# An antibody Fv against an AcrR family transcriptional regulator

The binder covered several helices and adjoining loops of an AcrR family transcriptional regulator from Actinomycetes, a surface of hydrophobic patches interspersed with charged residues. All structures were predicted, and all binding outcomes were computed from them rather than measured.

Target sequence: MSRAPNAARRSESSRRAILTATAELCSEDGYGRLTIEAIATRAGVSKKTIYRWWPSKGAVVLELLDEAASVAVDPPDTGDLATDLRALLTEVIGLLTPPHNSPAIGLIAEALHDPDLARDLRERLIQPRIATFKERLRRAQETGQLPPDADLDVALDLLYGPLYHRMALHLGMPDSSHLDSLIAHVLRALTPPPSAGVPEQRRESQTGVS

Starting Fv: VH: QVQLQESGPGLVKPSETLSLTCTVSGFDFIVYSVHWVRQAPGKGLEWLGVIGFFLQISYNTPFTSRLTISVDTSKNQFSLKLSSVTAADTAVYYCARSRKSYYAHWGQGTLVTVSS VL: EIVLTQSPDFQSVTPKEKVTITCRASQSVVYFMHWYQQKPDQSPKLLIKHGPKLASGIPSRFSGSGSGTDFTLTINSLEAEDAATYYCQQNLFYFLTFGQGTKLEIK

Modelled complex:
Amino acid sequence: MSRAPNAARRSESSRRAILTATAELCSEDGYGRLTIEAIATRAGVSKKTIYRWWPSKGAVVLELLDEAASVAVDPPDTGDLATDLRALLTEVIGLLTPPHNSPAIGLIAEALHDPDLARDLRERLIQPRIATFKERLRRAQETGQLPPDADLDVALDLLYGPLYHRMALHLGMPDSSHLDSLIAHVLRALTPPPSAGVPEQRRESQTGVS
Amino acid sequence: QVQLQESGPGLVKPSETLSLTCTVSGFDFIVYSVHWVRQAPGKGLEWLGVIGFFLQISYNTPFTSRLTISVDTSKNQFSLKLSSVTAADTAVYYCARSRKSYYAHWGQGTLVTVSS
Amino acid sequence: EIVLTQSPDFQSVTPKEKVTITCRASQSVVYFMHWYQQKPDQSPKLLIKHGPKLASGIPSRFSGSGSGTDFTLTINSLEAEDAATYYCQQNLFYFLTFGQGTKLEIK
């Protein structure tokens, strides 16, 4: 006799208990002090049960963050690129700002020292967010708000980089005016200057420069 | 069905501690933020604090010295304690759920009167 | 702290009238602005979310507009049951503030 419905219900109950215990312990003690042993004890399960689903505490926290962010953020399209970029960056700032920041910052820091966790973080959280951001930038290329040859990977680096710089160096997250200025500077950097328009031969003959 | 229900004493003496409970159903605290908001008679809405993602707790600045928010995940209850109350703390107290920065689900509210 | 200032504080209105309420933020909230209706002795009810988006089950006579610092709630062809107090609310960076409220009464 199949027990699939009961097994699925028990599996989901254990999964929720583990995730709840992880959230509680992160809230109480922070990410750095979190251990699989403490999660197992709090959830009333064995460490073996946790390891069946997650190879590390970082993997458990990653699933919590993924579940909390599971509603795909439709790329906003207000018609103004700067406004839409601000909305997208605001989601990242929220993740890195209290009260929600300890699990995200802890996971990022752990991933610097754990290549398997780093790969999972990139594939499950970072890549989907990058894809959303890139789609908005691509539409801006289609509407003429960005050059069609703009390097979208560099654009993302310029937009995200300052947030992680400020997080890592404890400079605080940007306020509204700082974020607006950041976006304005990045958009100017991505817009090529006007062509010089003077042929090199004529210019060299006239100025003596070759 | 998502529901939030506030409960508490209704009357509190000045200088004492106000204690309230919000019992929730139809969701859990891990994915959604649960907030306390109050409204003094004839006045506007005032945000008090939140239990956010991963049960992280944050308070509105004027209340940081007097307000304690806590959660009992086994009972789906989150609680508010406000110490050293005065008549200015007389209000209807609401709990409300948020995930995307707005409050689609509110409790019915409970009136707390601070009076000798 | 982001201060939200509503205008007007109070308005006496006639059924079928078009009514406009404004909310000005002390700094940009992008489109993270929301509107609530509150009738006497009731909890607030979400009307408008993320600037212009109508909440589920809300009549189409309600509309929202604006972005940045200036936001507007419009009631096209007011009905008697729309007499209530209206609040704007922002949640930029997870620190919430409400406007002071706008009370609409039927003449």

HC and LC mark the binder's heavy and light chains, and unmarked residues are the target's. Numbering is sequential along each chain and follows no antibody scheme.

In the starting model, HC F54 lay against V61, L64, L65 and P103, HC D28 formed a salt bridge with R16, and the LC loops covered A87 and T90. Each mutant was made from the best design so far, called the parent.

## The HC loops and CDR-L3

The first mutant changed V to Y at HC position 31 and F to D at LC position 93. Versus the parent, it was predicted to bind better. The larger HC Y31 kept valine's contact with E67, while LC D93 gave up phenylalanine's contacts with T90 and I93. The contacts did not explain the gain, and both edits were carried forward.

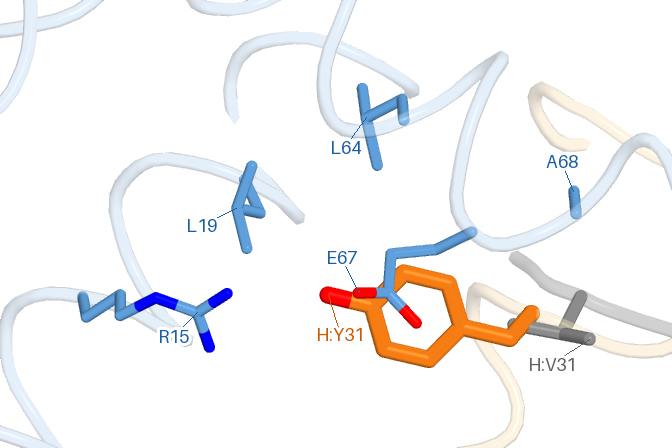
V to Y at HC position 31 near L64 and E67, with the old side chain gray, the new one orange and target residues blue. These views use one predicted model apiece and draw its polar contacts as dashes; only those that persist from model to model count as bonds in the text.

The binder was next altered by L to F at HC position 55 and L to H at LC position 92. Its modelled grip stayed about the same. HC F55 matched leucine's contacts with A23, E24 and S27. LC H92 hydrogen-bonded to R86, where leucine had only grazed T90 and S176. Losses elsewhere, including HC F54's contact with V61, may have offset that bond. The parent was kept.

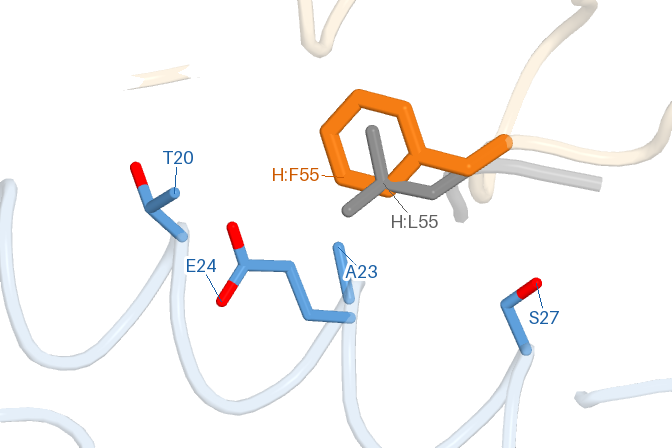
L to F at HC position 55, with A23, E24 and S27.

With F to E at HC position 29 and L to D at LC position 92, the binder was predicted to grip far worse. It could not be placed reliably on the target. Neither original residue had made much contact, but HC F29 may have supported its loop from within, a role poorly suited to a charge.

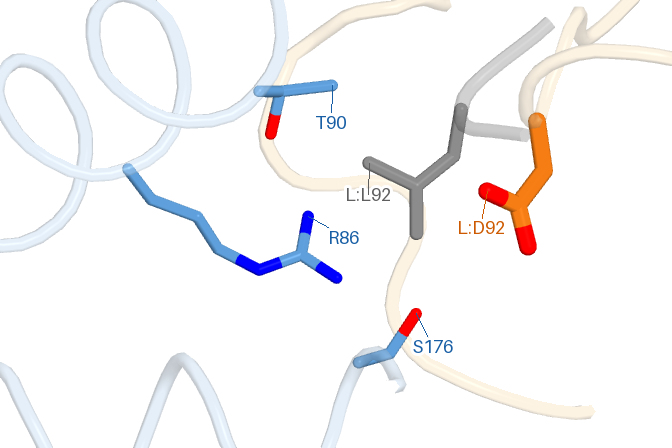
L to D at LC position 92, with R86, T90 and S176.

The combination of Q to K at HC position 56, K to Q at LC position 53 and L to H at LC position 92 merited a look, because it greatly impaired predicted binding. LC Q53 lost lysine's salt bridge to D74, and HC K56 brushed T97 and P98 instead of P99 and H100 as the binder shifted. LC H92 again bonded to R86, so the other edits seemed likelier causes.

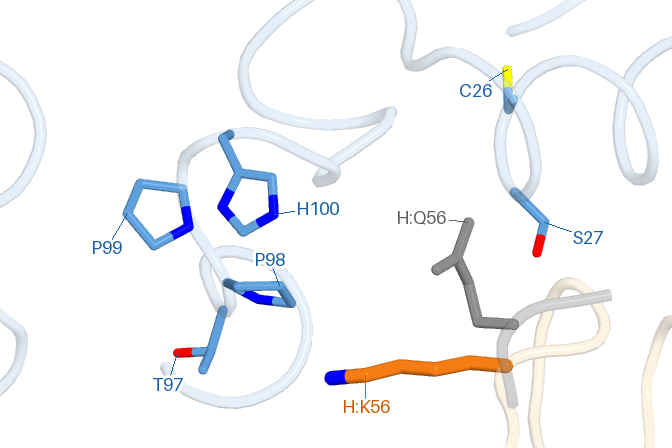
Q to K at HC position 56, with S27, T97, P98 and H100.

## Around target A68 and A87

When introduced together, F to P at HC position 53 and V to L at LC position 30 sharply weakened computed binding. Proline lost the ring's contacts with L65 and A68 and may have distorted the loop, since neighboring HC F54 left V61. LC L30 kept R86 but lost T83 and A87.

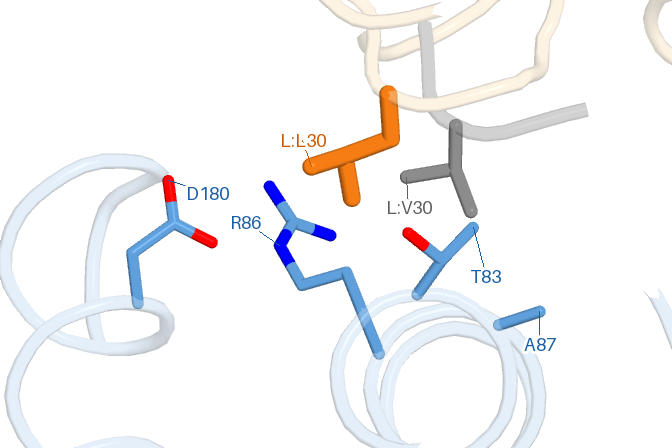
V to L at LC position 30, with T83, R86 and A87.

Versus the parent, a mutant with V to L at LC position 30 and Y to K at LC position 31 was predicted to bind about equally well. LC L30 lost A87, and LC K31 met T78 instead of P76 and A87. The binder shifted, bringing HC Y31 onto V71 and LC F32 onto T83, perhaps in compensation. Neither edit was retained.

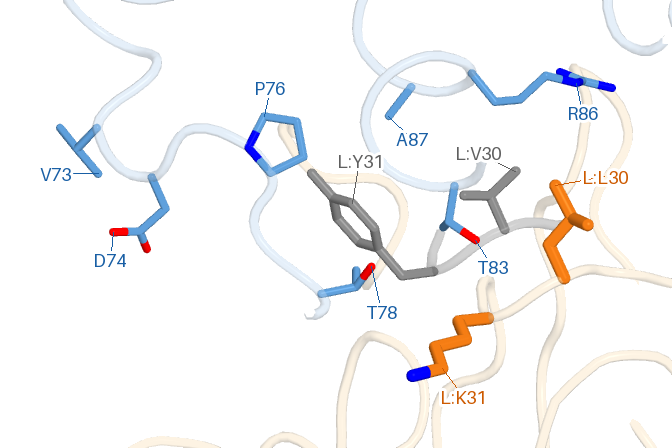
V to L at LC position 30 and Y to K at LC position 31, with P76, T78, T83 and A87.

The parent was then altered by I to V at HC position 30, F to P at HC position 53 and R to K at HC position 99. Its modelled grip loosened. HC V30 rested on T20, which isoleucine had only skimmed, and HC K99 kept arginine's bond to the E67 backbone while adding A68 and V71. HC P53 lost L65 and scarcely reached A68, making proline the likeliest liability.

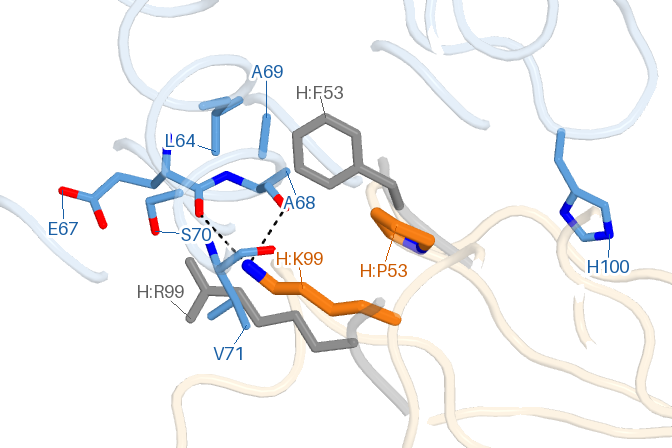
R to K at HC position 99 and F to P at HC position 53, with E67, A68 and V71.

## CDR-H1, CDR-H2 and CDR-L1

With F to K at HC position 29, F to I at HC position 54 and L to T at HC position 55, the expected grip was far worse. No dependable binding geometry emerged. HC F54 had nestled among A23, C26, V61, L64, L65 and P103, with HC L55 against A23 and E24. Smaller side chains probably covered this patch poorly, though the charge at HC position 29 could also have mattered.

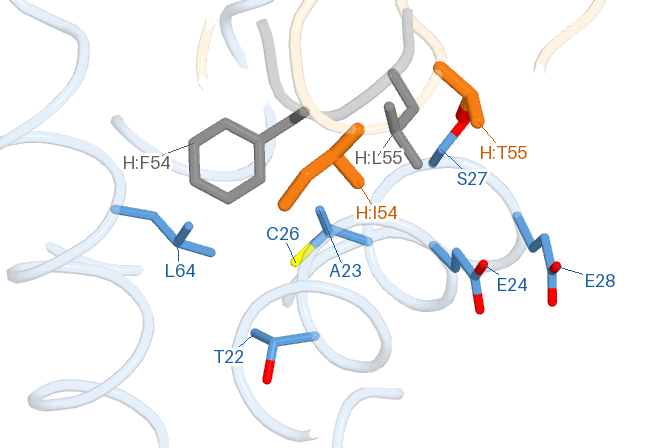
F to I at HC position 54 and L to T at HC position 55, laid onto the parent's pose near A23, C26 and L64.

Changing D to E at HC position 28 and Y to W at LC position 31 was notable for greatly impairing predicted binding. HC D28 had paired with R16, and LC Y31 had touched P76 and A87. Both edits added size while keeping similar chemistry, which suggested limited room, but the model was too uncertain to show new contacts.

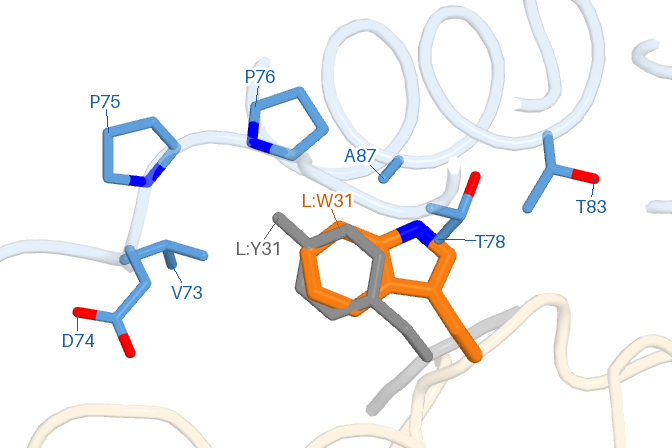
Y to W at LC position 31, with D74, P76 and A87.

Once introduced, Y to N at HC position 31 and Q to R at HC position 56 severely reduced computed binding. The first removed a ring from E67, and the second put a long cation where glutamine had brushed S27 and H100. The mutant had no trustworthy placement, and the two effects could not be separated.

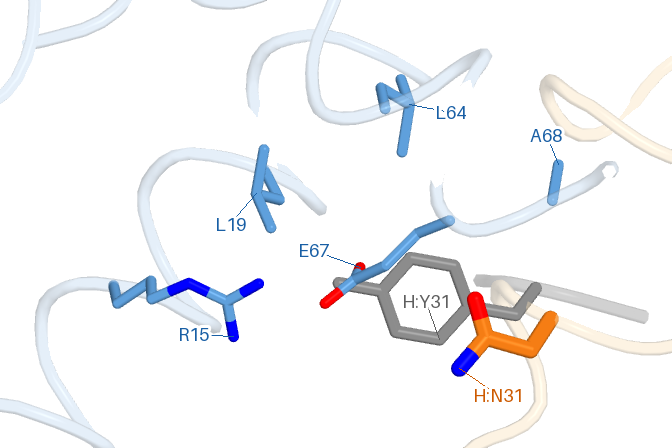
Y to N at HC position 31, with L64, E67 and A68.

## The target loops around D74 and H100

Versus the parent, a mutant with R to H at HC position 99 and S to E at LC position 28 was predicted to bind better. HC H99 bonded to the backbone of V71 instead of E67 and touched A72. Nearby, HC K100 and LC Y31 gained hydrogen bonds to the A72 and D74 backbones, and LC K49 gained a salt bridge with D74. LC E28, replacing a serine that had grazed R86, sat near the like charge of D180, so the gain more plausibly came from the loop contacts. This mutant became the parent.

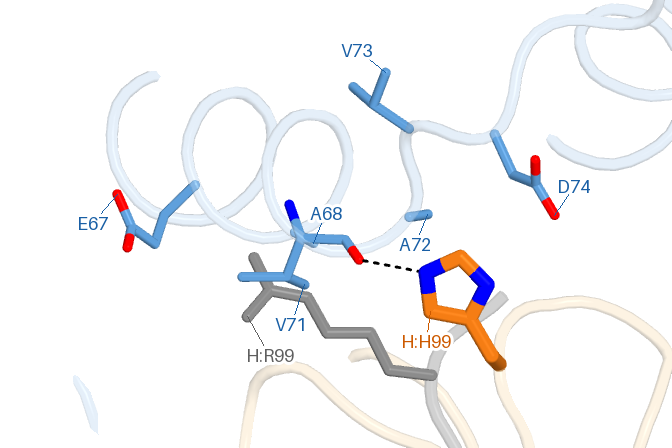
R to H at HC position 99, with E67, V71, A72 and D74.

This parent was altered by Q to K at HC position 56 and Y to K at LC position 31. Its predicted grip loosened greatly. HC Q56 had hydrogen-bonded to H100, while LC Y31 had held D74, P76 and A87. The lysines presumably could not replace these interactions, although their own contacts remained unresolved.

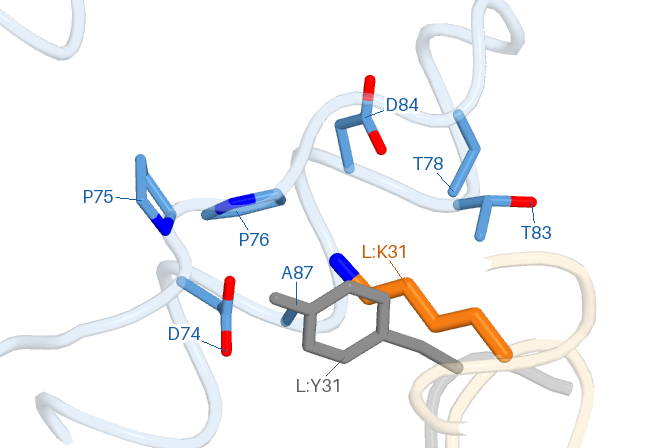
Y to K at LC position 31, with D74, P76 and A87.

With L to F at HC position 55, Q to Y at HC position 56 and H to K at HC position 99, the binder was predicted to grip better. HC F55 added T20, and the backbone bond to S27 passed to HC F54. HC Y56 traded glutamine's hydrogen bond for broader contact across S27, H100 and P103. HC K99 bonded to the backbone of E67 rather than V71 and lay along A68 and V71. Wider aromatic coverage plausibly helped, but no edit was isolated. All three were carried forward.

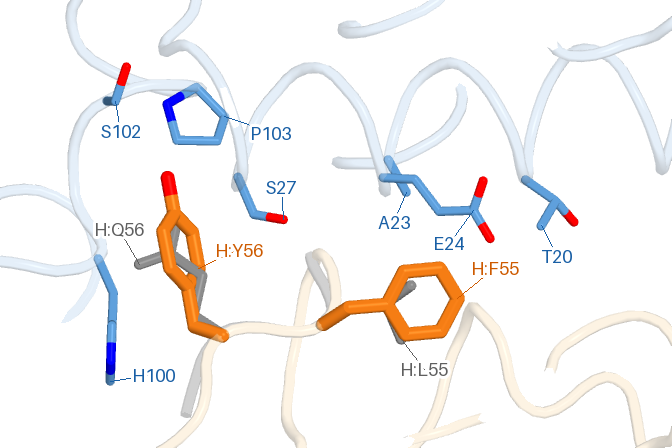
Q to Y at HC position 56 and L to F at HC position 55, with T20, S27, H100 and P103.

The pairing of Y to N at HC position 32 and Y to K at LC position 31 deserved a note, because it greatly impaired modelled binding. LC K31 met T90 instead of P76 and A87, while LC V30 lost T83 and LC F32 lost T90. Neither residue at HC position 32 held a lasting target contact, so any effect there was probably indirect.

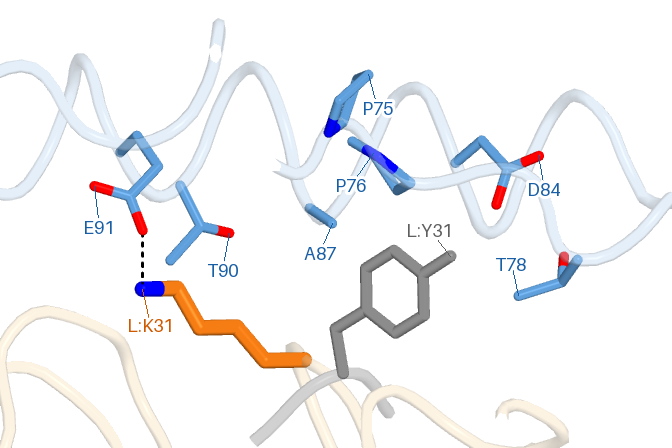
Y to K at LC position 31, with P76, A87 and T90.

When introduced into the parent, I to V at HC position 30, Y to K at HC position 56 and K to Q at HC position 100 weakened predicted binding. HC V30 exchanged L19 for L64, and HC K56 merely skimmed T97 and P98, leaving tyrosine's patch. HC Q100 turned to S70, giving up V71, A72 and the salt bridge with D74. Losing either the ring or the salt bridge could have explained the decline.

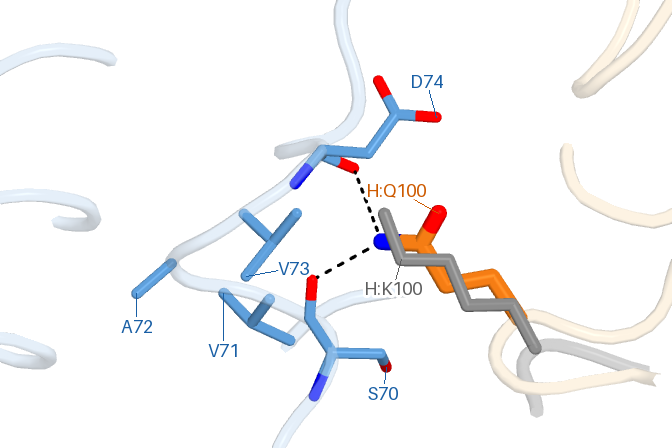
K to Q at HC position 100, with S70, V71, A72 and D74.

## The whole interface

The best design came from the thirteenth mutant and was predicted to bind far better than the start, with a confidently modelled interface. Its new residues were HC Y31, HC F55, HC Y56, HC K99, LC E28 and LC D93.

Final Fv: VH: QVQLQESGPGLVKPSETLSLTCTVSGFDFIYYSVHWVRQAPGKGLEWLGVIGFFFYISYNTPFTSRLTISVDTSKNQFSLKLSSVTAADTAVYYCARSKKSYYAHWGQGTLVTVSS VL: EIVLTQSPDFQSVTPKEKVTITCRASQEVVYFMHWYQQKPDQSPKLLIKHGPKLASGIPSRFSGSGSGTDFTLTINSLEAEDAATYYCQQNLDYFLTFGQGTKLEIK

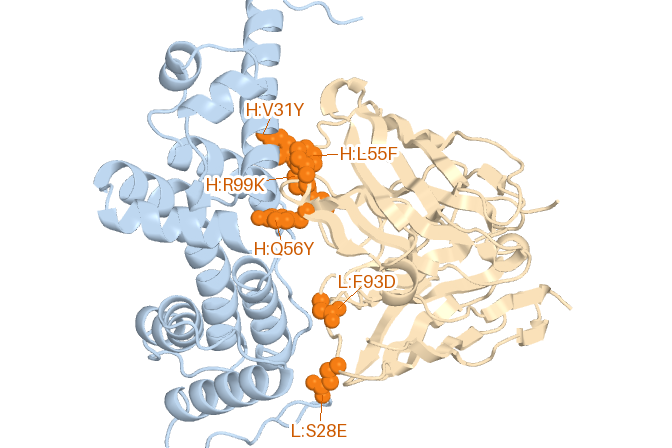
The final complex, with the target pale blue, the binder pale orange and side chains that differ from the start as orange spheres.

Because edits always came in groups, preferences at single positions remained inferences. The predictions favored an aromatic run at HC positions 53 to 56, with HC F54 in the hydrophobic patch around L64 and HC Y56 against H100 and P103. They also favored tyrosine at position 31 of both chains, the HC ring over L64 and E67 and the LC ring against P76 and A87. Polar contacts completed the interface: acidic HC D28 faced R16, basic HC K100 and LC K49 faced D74, and HC position 99 supplied a hydrogen bond to the target backbone.

The predictions disfavored designs with proline at HC position 53, smaller residues at HC positions 54 and 55, a cation at HC position 56, a charge at HC position 29 or a lost salt bridge to D74. Replacing LC Y31 was tolerated only once, when the binder shifted and found other contacts.